Antibody recognition of an autophagy-related protein

The target is a eukaryotic autophagy-related protein with this sequence: MAKSSFKQEHDLEKRRAEASRIREKYTDRIPVIVEKAERSDIPNIDKKKYLVPADLTVGQFVYVIRKRIKLSAEKAIFIFVDNVLPPTGAIMSSIYDEKKDEDGFLYVTYSGENTFGDLNLV

The binder is an antibody Fv that starts as: VH: QVQLVQSGAEVKKPGASVKVSCKASGYTFPASIDHWVRQAPGQGLEWMGWINPNSGKTNYAQKVQGRVTMTADTSTSTAYMDLRSLRSDDTAVYYCARDIPIYVMAVWGQGTTVTVSS VL: DIVMTQTPLSLSVTPGQPASISCKSSQSLEDSDWPGYLYWYLQKPGQPPQLLIYETSNRESGVPDRFSGSGSGTDFTLKISRVEAEDVGIYYCMQVYETPYTFGQGTKVEIK

Predicted complex (target, then binder):
Amino acid sequence: MAKSSFKQEHDLEKRRAEASRIREKYTDRIPVIVEKAERSDIPNIDKKKYLVPADLTVGQFVYVIRKRIKLSAEKAIFIFVDNVLPPTGAIMSSIYDEKKDEDGFLYVTYSGENTFGDLNLV
Amino acid sequence: QVQLVQSGAEVKKPGASVKVSCKASGYTFPASIDHWVRQAPGQGLEWMGWINPNSGKTNYAQKVQGRVTMTADTSTSTAYMDLRSLRSDDTAVYYCARDIPIYVMAVWGQGTTVTVSS
Amino acid sequence: DIVMTQTPLSLSVTPGQPASISCKSSQSLEDSDWPGYLYWYLQKPGQPPQLLIYETSNRESGVPDRFSGSGSGTDFTLKISRVEAEDVGIYYCMQVYETPYTFGQGTKVEIK
């Protein structure tokens, strides 16, 4: 599992309690943590926590991230869940149900490259 | 981008109903919420409610609860606001506004003037 | 309902000078550092409102960097570092923390 700075900065019980609380308050939304891939040259995101409408597609969520990091239209961006690039038409709540962390958050990594965790060897 | 075009001005008598339409053109996000906001002459903005056009779920401001029905037709990309039992203090410009995709009321229609007079 | 109170209600500003608008909520809009629930809209004369600042501090596309939003809890501020003629209009803050969503009274900005 790739190391998450959010997980390093917040203990599991606090993360679990927060995800549970927010899910109860906003039943039509899913809690998502968005972080930049370590080796990517893409701009940093200023906030990590997002309440994402359950029926939003992956492609729509990519648009949200682009807007948040102010990425110019000609630059590529990709998102990853468990080091896998989800289909752009996939529904975020379906991904959440399948891939959420034990703490109740869905962890999403963004990168300017379409490969995540690829080989670093010569 | 997304443009919202509303139906034309209406003049109504007290007790009547009005139905305002709001048609989206350009690329739209299927999950986006549509809001209705009104502005009485010389006054500020008042949120009336929202509709999720995919689920049909609505949330209405208490002040208009029981008199308003918001609907959407996804096949035509059109939202509707029906306000019944009109009173003179319902005289206002009525705006539709749409989230994009999670940013609230990011795009606004041109407004529809509804005048309620005897 | 959350009451949003703007001050001042009217500003008359010499071109090129700064402007500052306060927006205060009747209860905290803070929710454990989740993205902000405070939005700013500008309604230019004869036009519908337009989104200016989303989630407390983020400028919408096409909004000049002379606009900045800040704040937390109950206290929020919109600043214009150098007011220009095109900035004339009524500025509204709005909370989306809970329904009903509510606007401030508006602040009219005019050029002296």

The site spans strand residues K49, Y50, L51 and P53, helical faces bearing I22 and K25 or Q60, Y63, V64 and R68, and nearby loops. Binder residues carry the prefix H: (heavy) or L: (light), target residues carry none, and numbering is sequential along each chain. Initially, CDR-L1 lies against I22 and the strand, while CDR-H3 meets P53, Y63 and V64.

All structures and binding outcomes here come from calculation, not experiment. Each trial modifies the template, meaning the best design so far, and is compared with it. Swaps come in threes, so their individual effects can only be inferred.

1. L:W34->F, L:Y37->F and L:N58->Y give a better predicted binder, which becomes the template. The smaller ring of L:F34 gives up a hydrogen bond to E18 but still nestles among I22, K49, Y50 and L51. L:F37 settles against L51, which the tyrosine only grazed. L:Y58 hydrogen-bonds to D46 and R68, both scarcely reached by asparagine. These gains plausibly outweigh the losses, which include the salt bridge from L:D33 to K49.

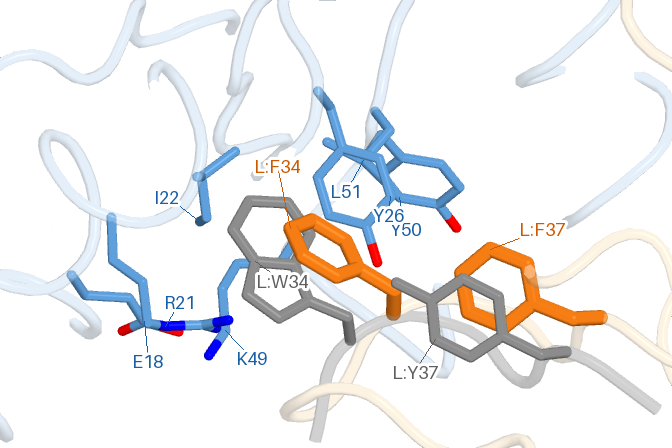
L:W34->F and L:Y37->F near I22, K49, Y50 and L51, with old side chains gray, new ones orange and target residues blue. In every panel, a dashed line is a polar contact in that particular model; the discussion ignores those that don't recur across predictions.

2. H:A31->G, H:N54->S and L:P35->D make a poorer predicted binder. The heavy-chain swaps remove only glancing contacts with Q60 and D55. L:P35 rests on Y50 and R68, whereas aspartate merely brushes K47, so losing the proline's packing is the likeliest cost.

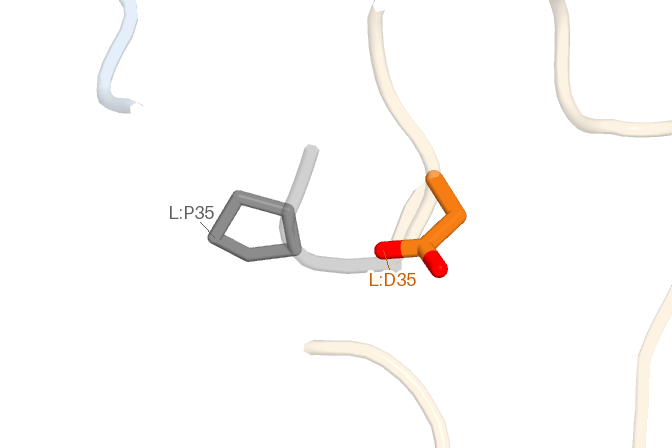
L:P35->D, with the old binder laid onto the new pose and no target residue near enough to draw.

3. With H:P101->M, H:Y103->E and L:F34->N, the design is a poorer predicted binder. Methionine keeps the proline's partners, and H:E103 forms a salt bridge with K67. However, L:N34 leaves the phenylalanine's site for K47, and the pose shifts. A small amide probably cannot replace a ring against I22 and L51.

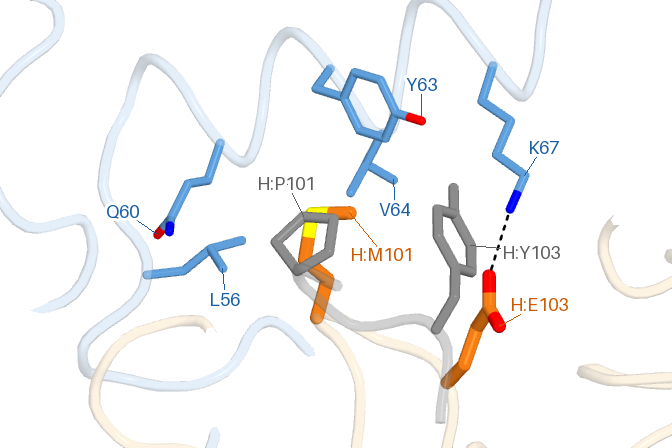
H:P101->M and H:Y103->E beside L56, Q60, Y63, V64 and K67.

4. H:A31->G, H:N52->H and L:D31->L yield a better predicted binder, and all three are carried forward. H:H52 hydrogen-bonds to D28 where asparagine bonded to D55, and H:W50 also comes against D28. H:G31 only skims the target. L:L31 keeps contact with Y26 but surrenders a hydrogen bond to it and salt bridges to R21 and K25. Exposed ion pairs compete with water, which may explain why they can be spared.

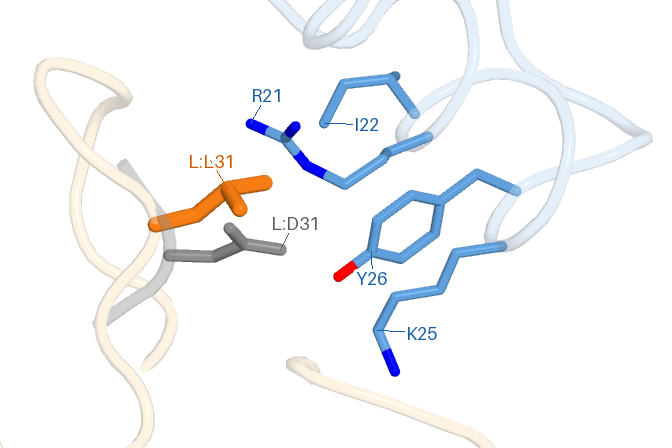
L:D31->L beside R21, I22, K25 and Y26.

5. H:I33->K, H:Y103->I and L:F34->D produce a poorer predicted binder. H:K33 pairs with D28 but sits near the like charge of R29, while H:I103 preserves contact with K67. L:D34 abandons the ring's site to pair with K47, and the pose shifts. The new salt bridges apparently do not repay the lost nonpolar packing.

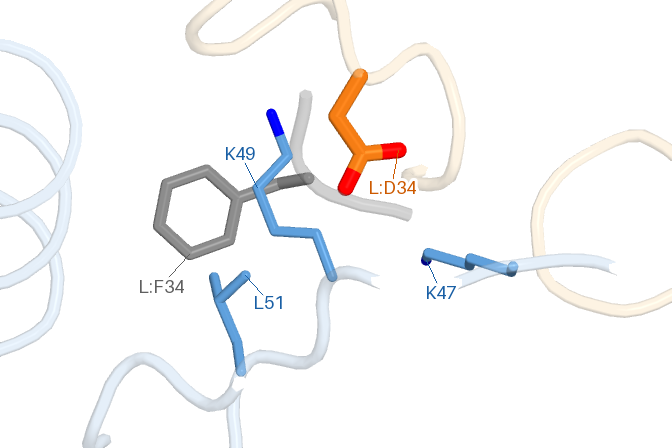
L:F34->D near K47, K49 and L51, with the old binder laid onto the new pose.

6. H:G31->S, H:N54->R and H:Y103->I give a comparable predicted binder, so the template stays. H:S31 and H:R54 turn faint contacts with D55 into hydrogen bonds, and H:I103 still meets K67. Meanwhile H:P101 loses V64 and H:I102 loses L56, so polar gains and nonpolar losses may cancel.

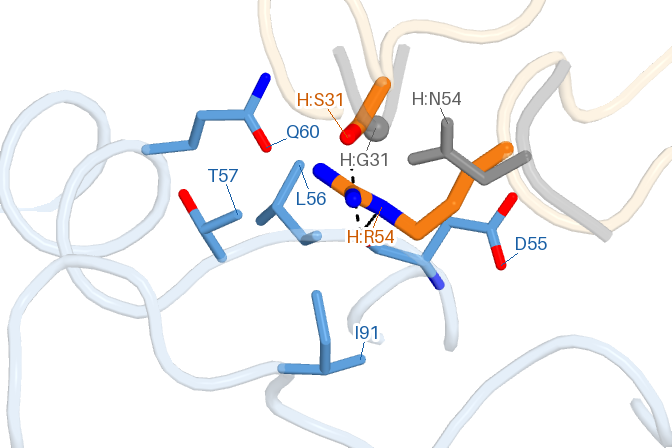
H:G31->S and H:N54->R near D55, L56, Q60 and I91.

7. After H:P101->Y, H:I102->L and L:Y97->F, the design is a better predicted binder and takes over as the template. H:Y101 retains Y63 and V64 and extends to L56 and Q60. H:L102 has the same partners as isoleucine: P53, L56 and V64. L:F97 keeps both its K25 contact and its backbone hydrogen bond to Y26. The tyrosine's broader coverage may contribute, as may a new main-chain hydrogen bond between L:D33 and K49.

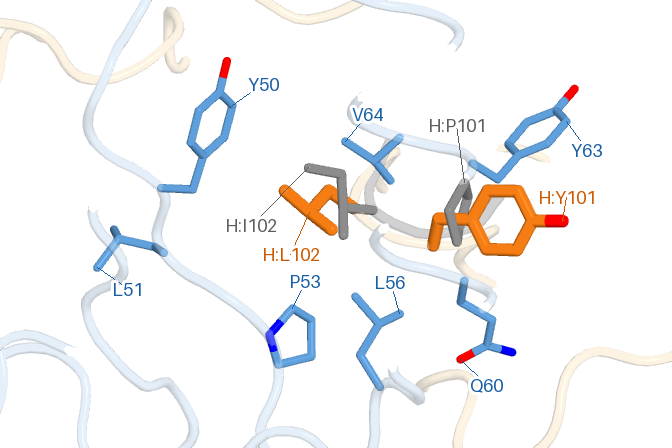
H:P101->Y and H:I102->L among P53, L56, Q60, Y63 and V64.

8. H:Y101->E, L:E55->R and L:F97->Y make a far poorer predicted binder. The complex cannot be modelled reliably, so the new contacts are unknown. Judging from the template, glutamate would bring charge against L56 and V64, and arginine would turn the salt bridge with R68 into a repulsion.

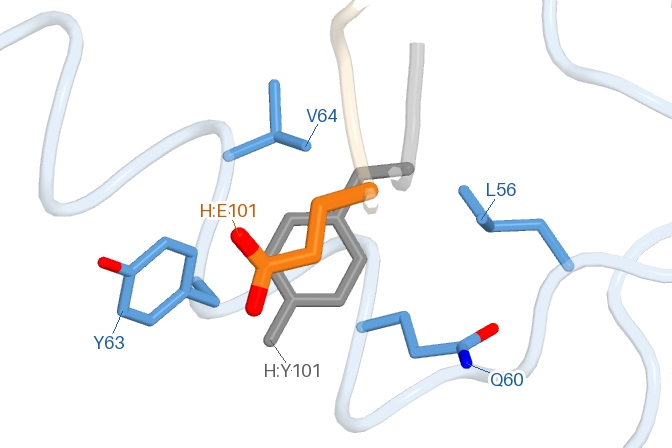
H:Y101->E near L56, Q60, Y63 and V64, with the variant laid onto the template's pose.

9. H:Y101->P, L:F97->Y and L:E98->D result in a much poorer predicted binder. Proline touches L56 and Q60 but misses Y63 and V64, and H:W50 and H:H52 no longer lie against D28. Both light-chain positions keep their contacts, including the salt bridge to K25, which suggests that the damage lies in heavy-chain packing.

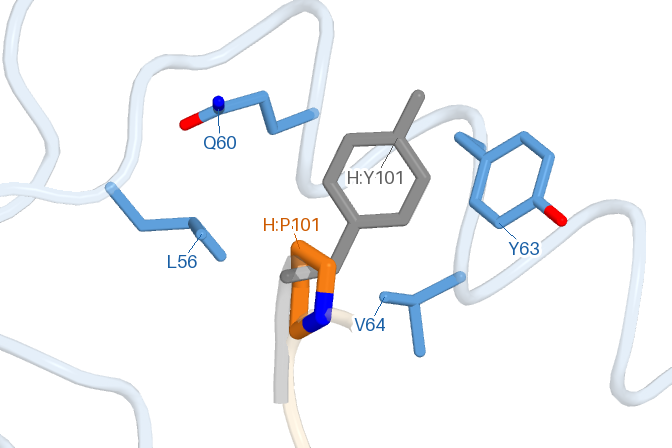
H:Y101->P beside L56, Q60, Y63 and V64.

10. The variant with H:G31->E, H:N54->P and H:Y103->R is a poorer predicted binder. The first two positions still only graze D55, and arginine loses the tyrosine's faint contact with V64 and K67. These local changes explain little. The cost may be indirect, since H:H52 switches from D28 to D55 and H:L102 releases L56.

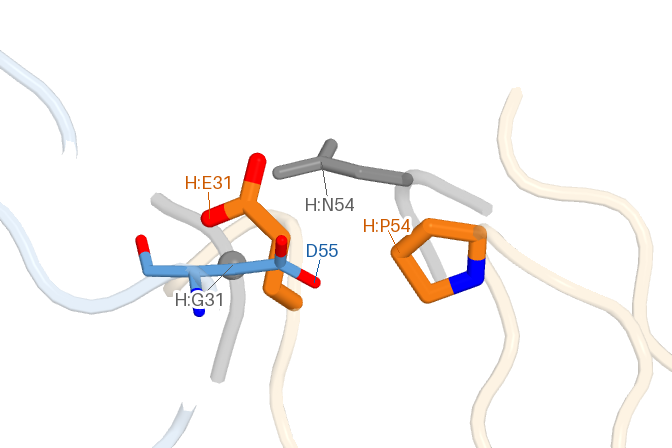
H:N54->P and H:G31->E near D55.

11. H:H52->G, H:Y101->F and L:E98->D give a poorer predicted binder. Glycine has no side chain to bond with D28. H:F101 keeps Q60 and V64 but loses L56 and Y63, hinting that the tyrosine's hydroxyl helps seat the ring. The shorter L:D98 touches K25, this time without a salt bridge. Any of these losses could matter.

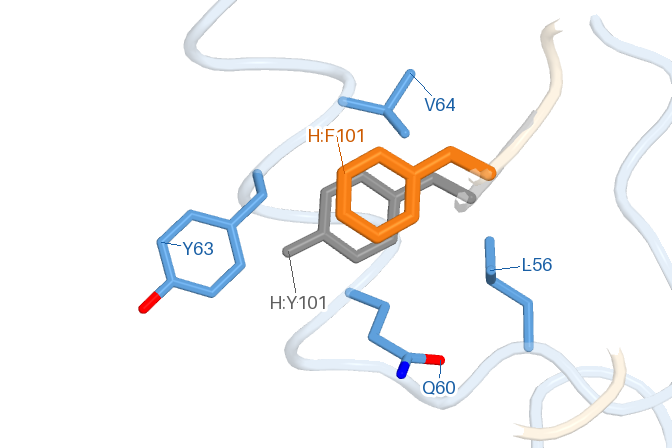
H:Y101->F beside L56, Q60, Y63 and V64.

12. Combining H:L102->V, L:F34->I and L:F97->Y makes a far poorer predicted binder. Valine falls short of L56, isoleucine misses Y50, and L:Y97 keeps the existing contacts. The grip of H:W50 and H:H52 on D28 is also lost. Both aliphatic replacements are hydrophobic, so reach and shape seem to count too.

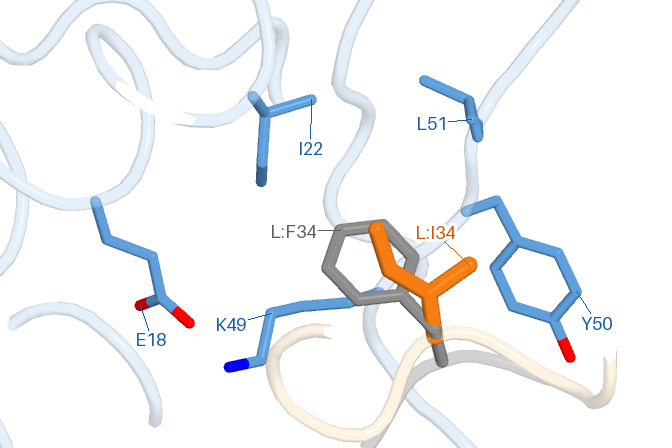
L:F34->I among E18, I22, K49, Y50 and L51.

13. H:F29->Y, H:L102->D and L:F37->T yield a much poorer predicted binder. H:Y29 sits more firmly on Q60, but L:T37 loses L51. H:D102 gives up L56 and places a carboxylate against P53 and V64, where it probably sheds water without adequate compensation.

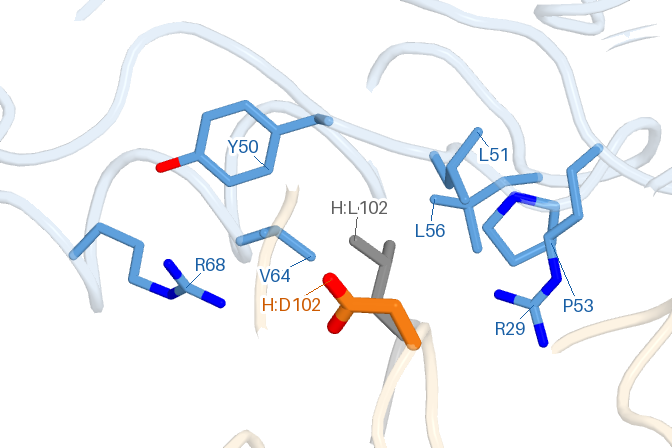
H:L102->D near R29, P53, L56, V64 and R68.

14. With H:P30->T, H:Y101->P and L:F97->Y, the result is a poorer predicted binder. H:T30 remains peripheral, and L:Y97 keeps K25 and Y26. As in trial 9, H:P101 fails to cover Y63 and V64, supporting a role for the larger ring. The main-chain bond between L:D33 and K49 also disappears.

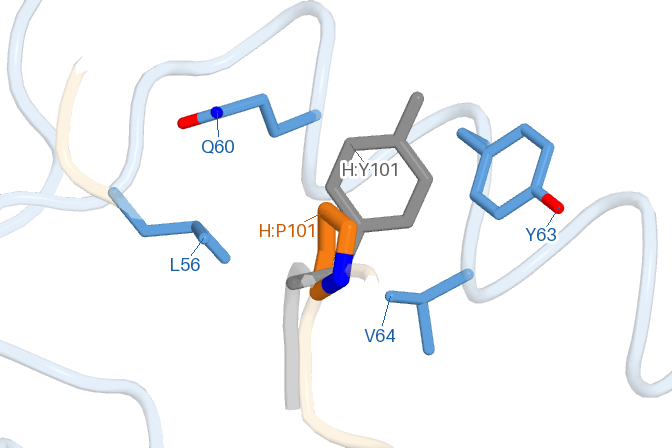
H:Y101->P shown with L56, Q60, Y63 and V64.

15. H:W50->H, L:D33->E and L:F34->Q produce a far poorer predicted binder. H:H50 does not reach D28, L:E33 loses the main-chain bond to K49, and L:Q34 retains only K49 among the ring's partners. Weakening two separate parts of the interface may explain the size of the drop.

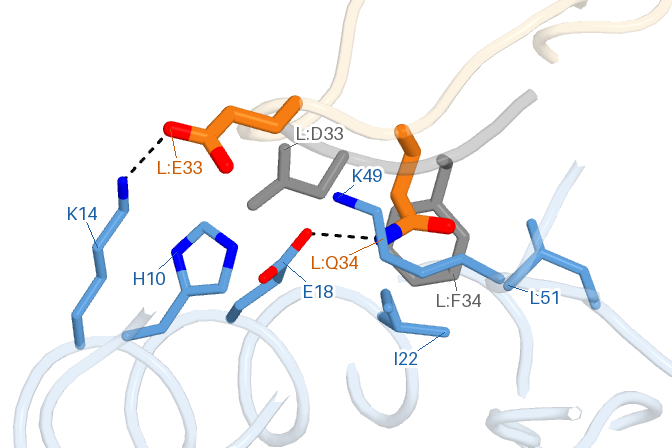
L:F34->Q and L:D33->E near E18, I22, K49 and L51, with the old binder laid onto the new pose.

The best design is the template from trial 7, which combines the swaps of trials 1, 4 and 7 and is a far better predicted binder than the start. Its sequence is: VH: QVQLVQSGAEVKKPGASVKVSCKASGYTFPGSIDHWVRQAPGQGLEWMGWIHPNSGKTNYAQKVQGRVTMTADTSTSTAYMDLRSLRSDDTAVYYCARDIYLYVMAVWGQGTTVTVSS VL: DIVMTQTPLSLSVTPGQPASISCKSSQSLELSDFPGFLYWYLQKPGQPPQLLIYETSYRESGVPDRFSGSGSGTDFTLKISRVEAEDVGIYYCMQVFETPYTFGQGTKVEIK

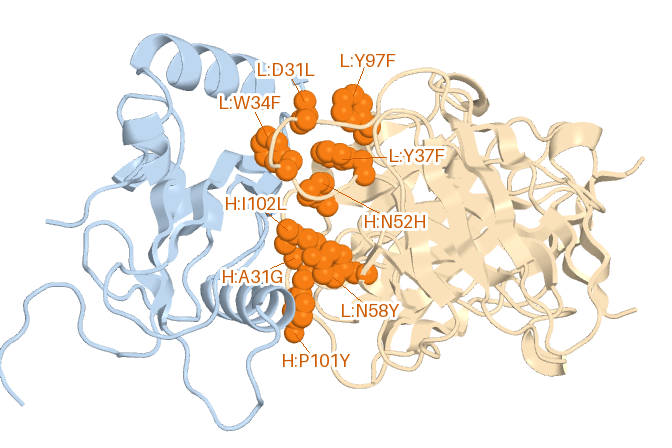
The final complex, with the target pale blue, the binder pale orange and side chains that differ from the start as orange spheres.

The predictions favor a binder that fills two largely nonpolar patches. Around I22, Y50 and L51, they prefer phenylalanine at L:34, supported by L:P35 and L:F37. Across P53, L56, Y63 and V64, they prefer tyrosine at H:101 beside leucine at H:102.

Around these patches, the favored design holds D28 with H:W50 and H:H52, hydrogen-bonds to D46 through L:Y58, and joins the backbones of L:D33 and K49. The acidic L:E55 and L:E98 pair with R68 and K25, while the nonpolar L:L31 and L:F97 rest on Y26 and K25.

Although no swap is tested alone, the predictions argue against amide, acidic or branched aliphatic residues at L:34, smaller or charged ones at H:101 and H:102, and positive charge facing R68. They do not reward extra salt bridges or hydrogen bonds gained at the expense of packing in the two patches.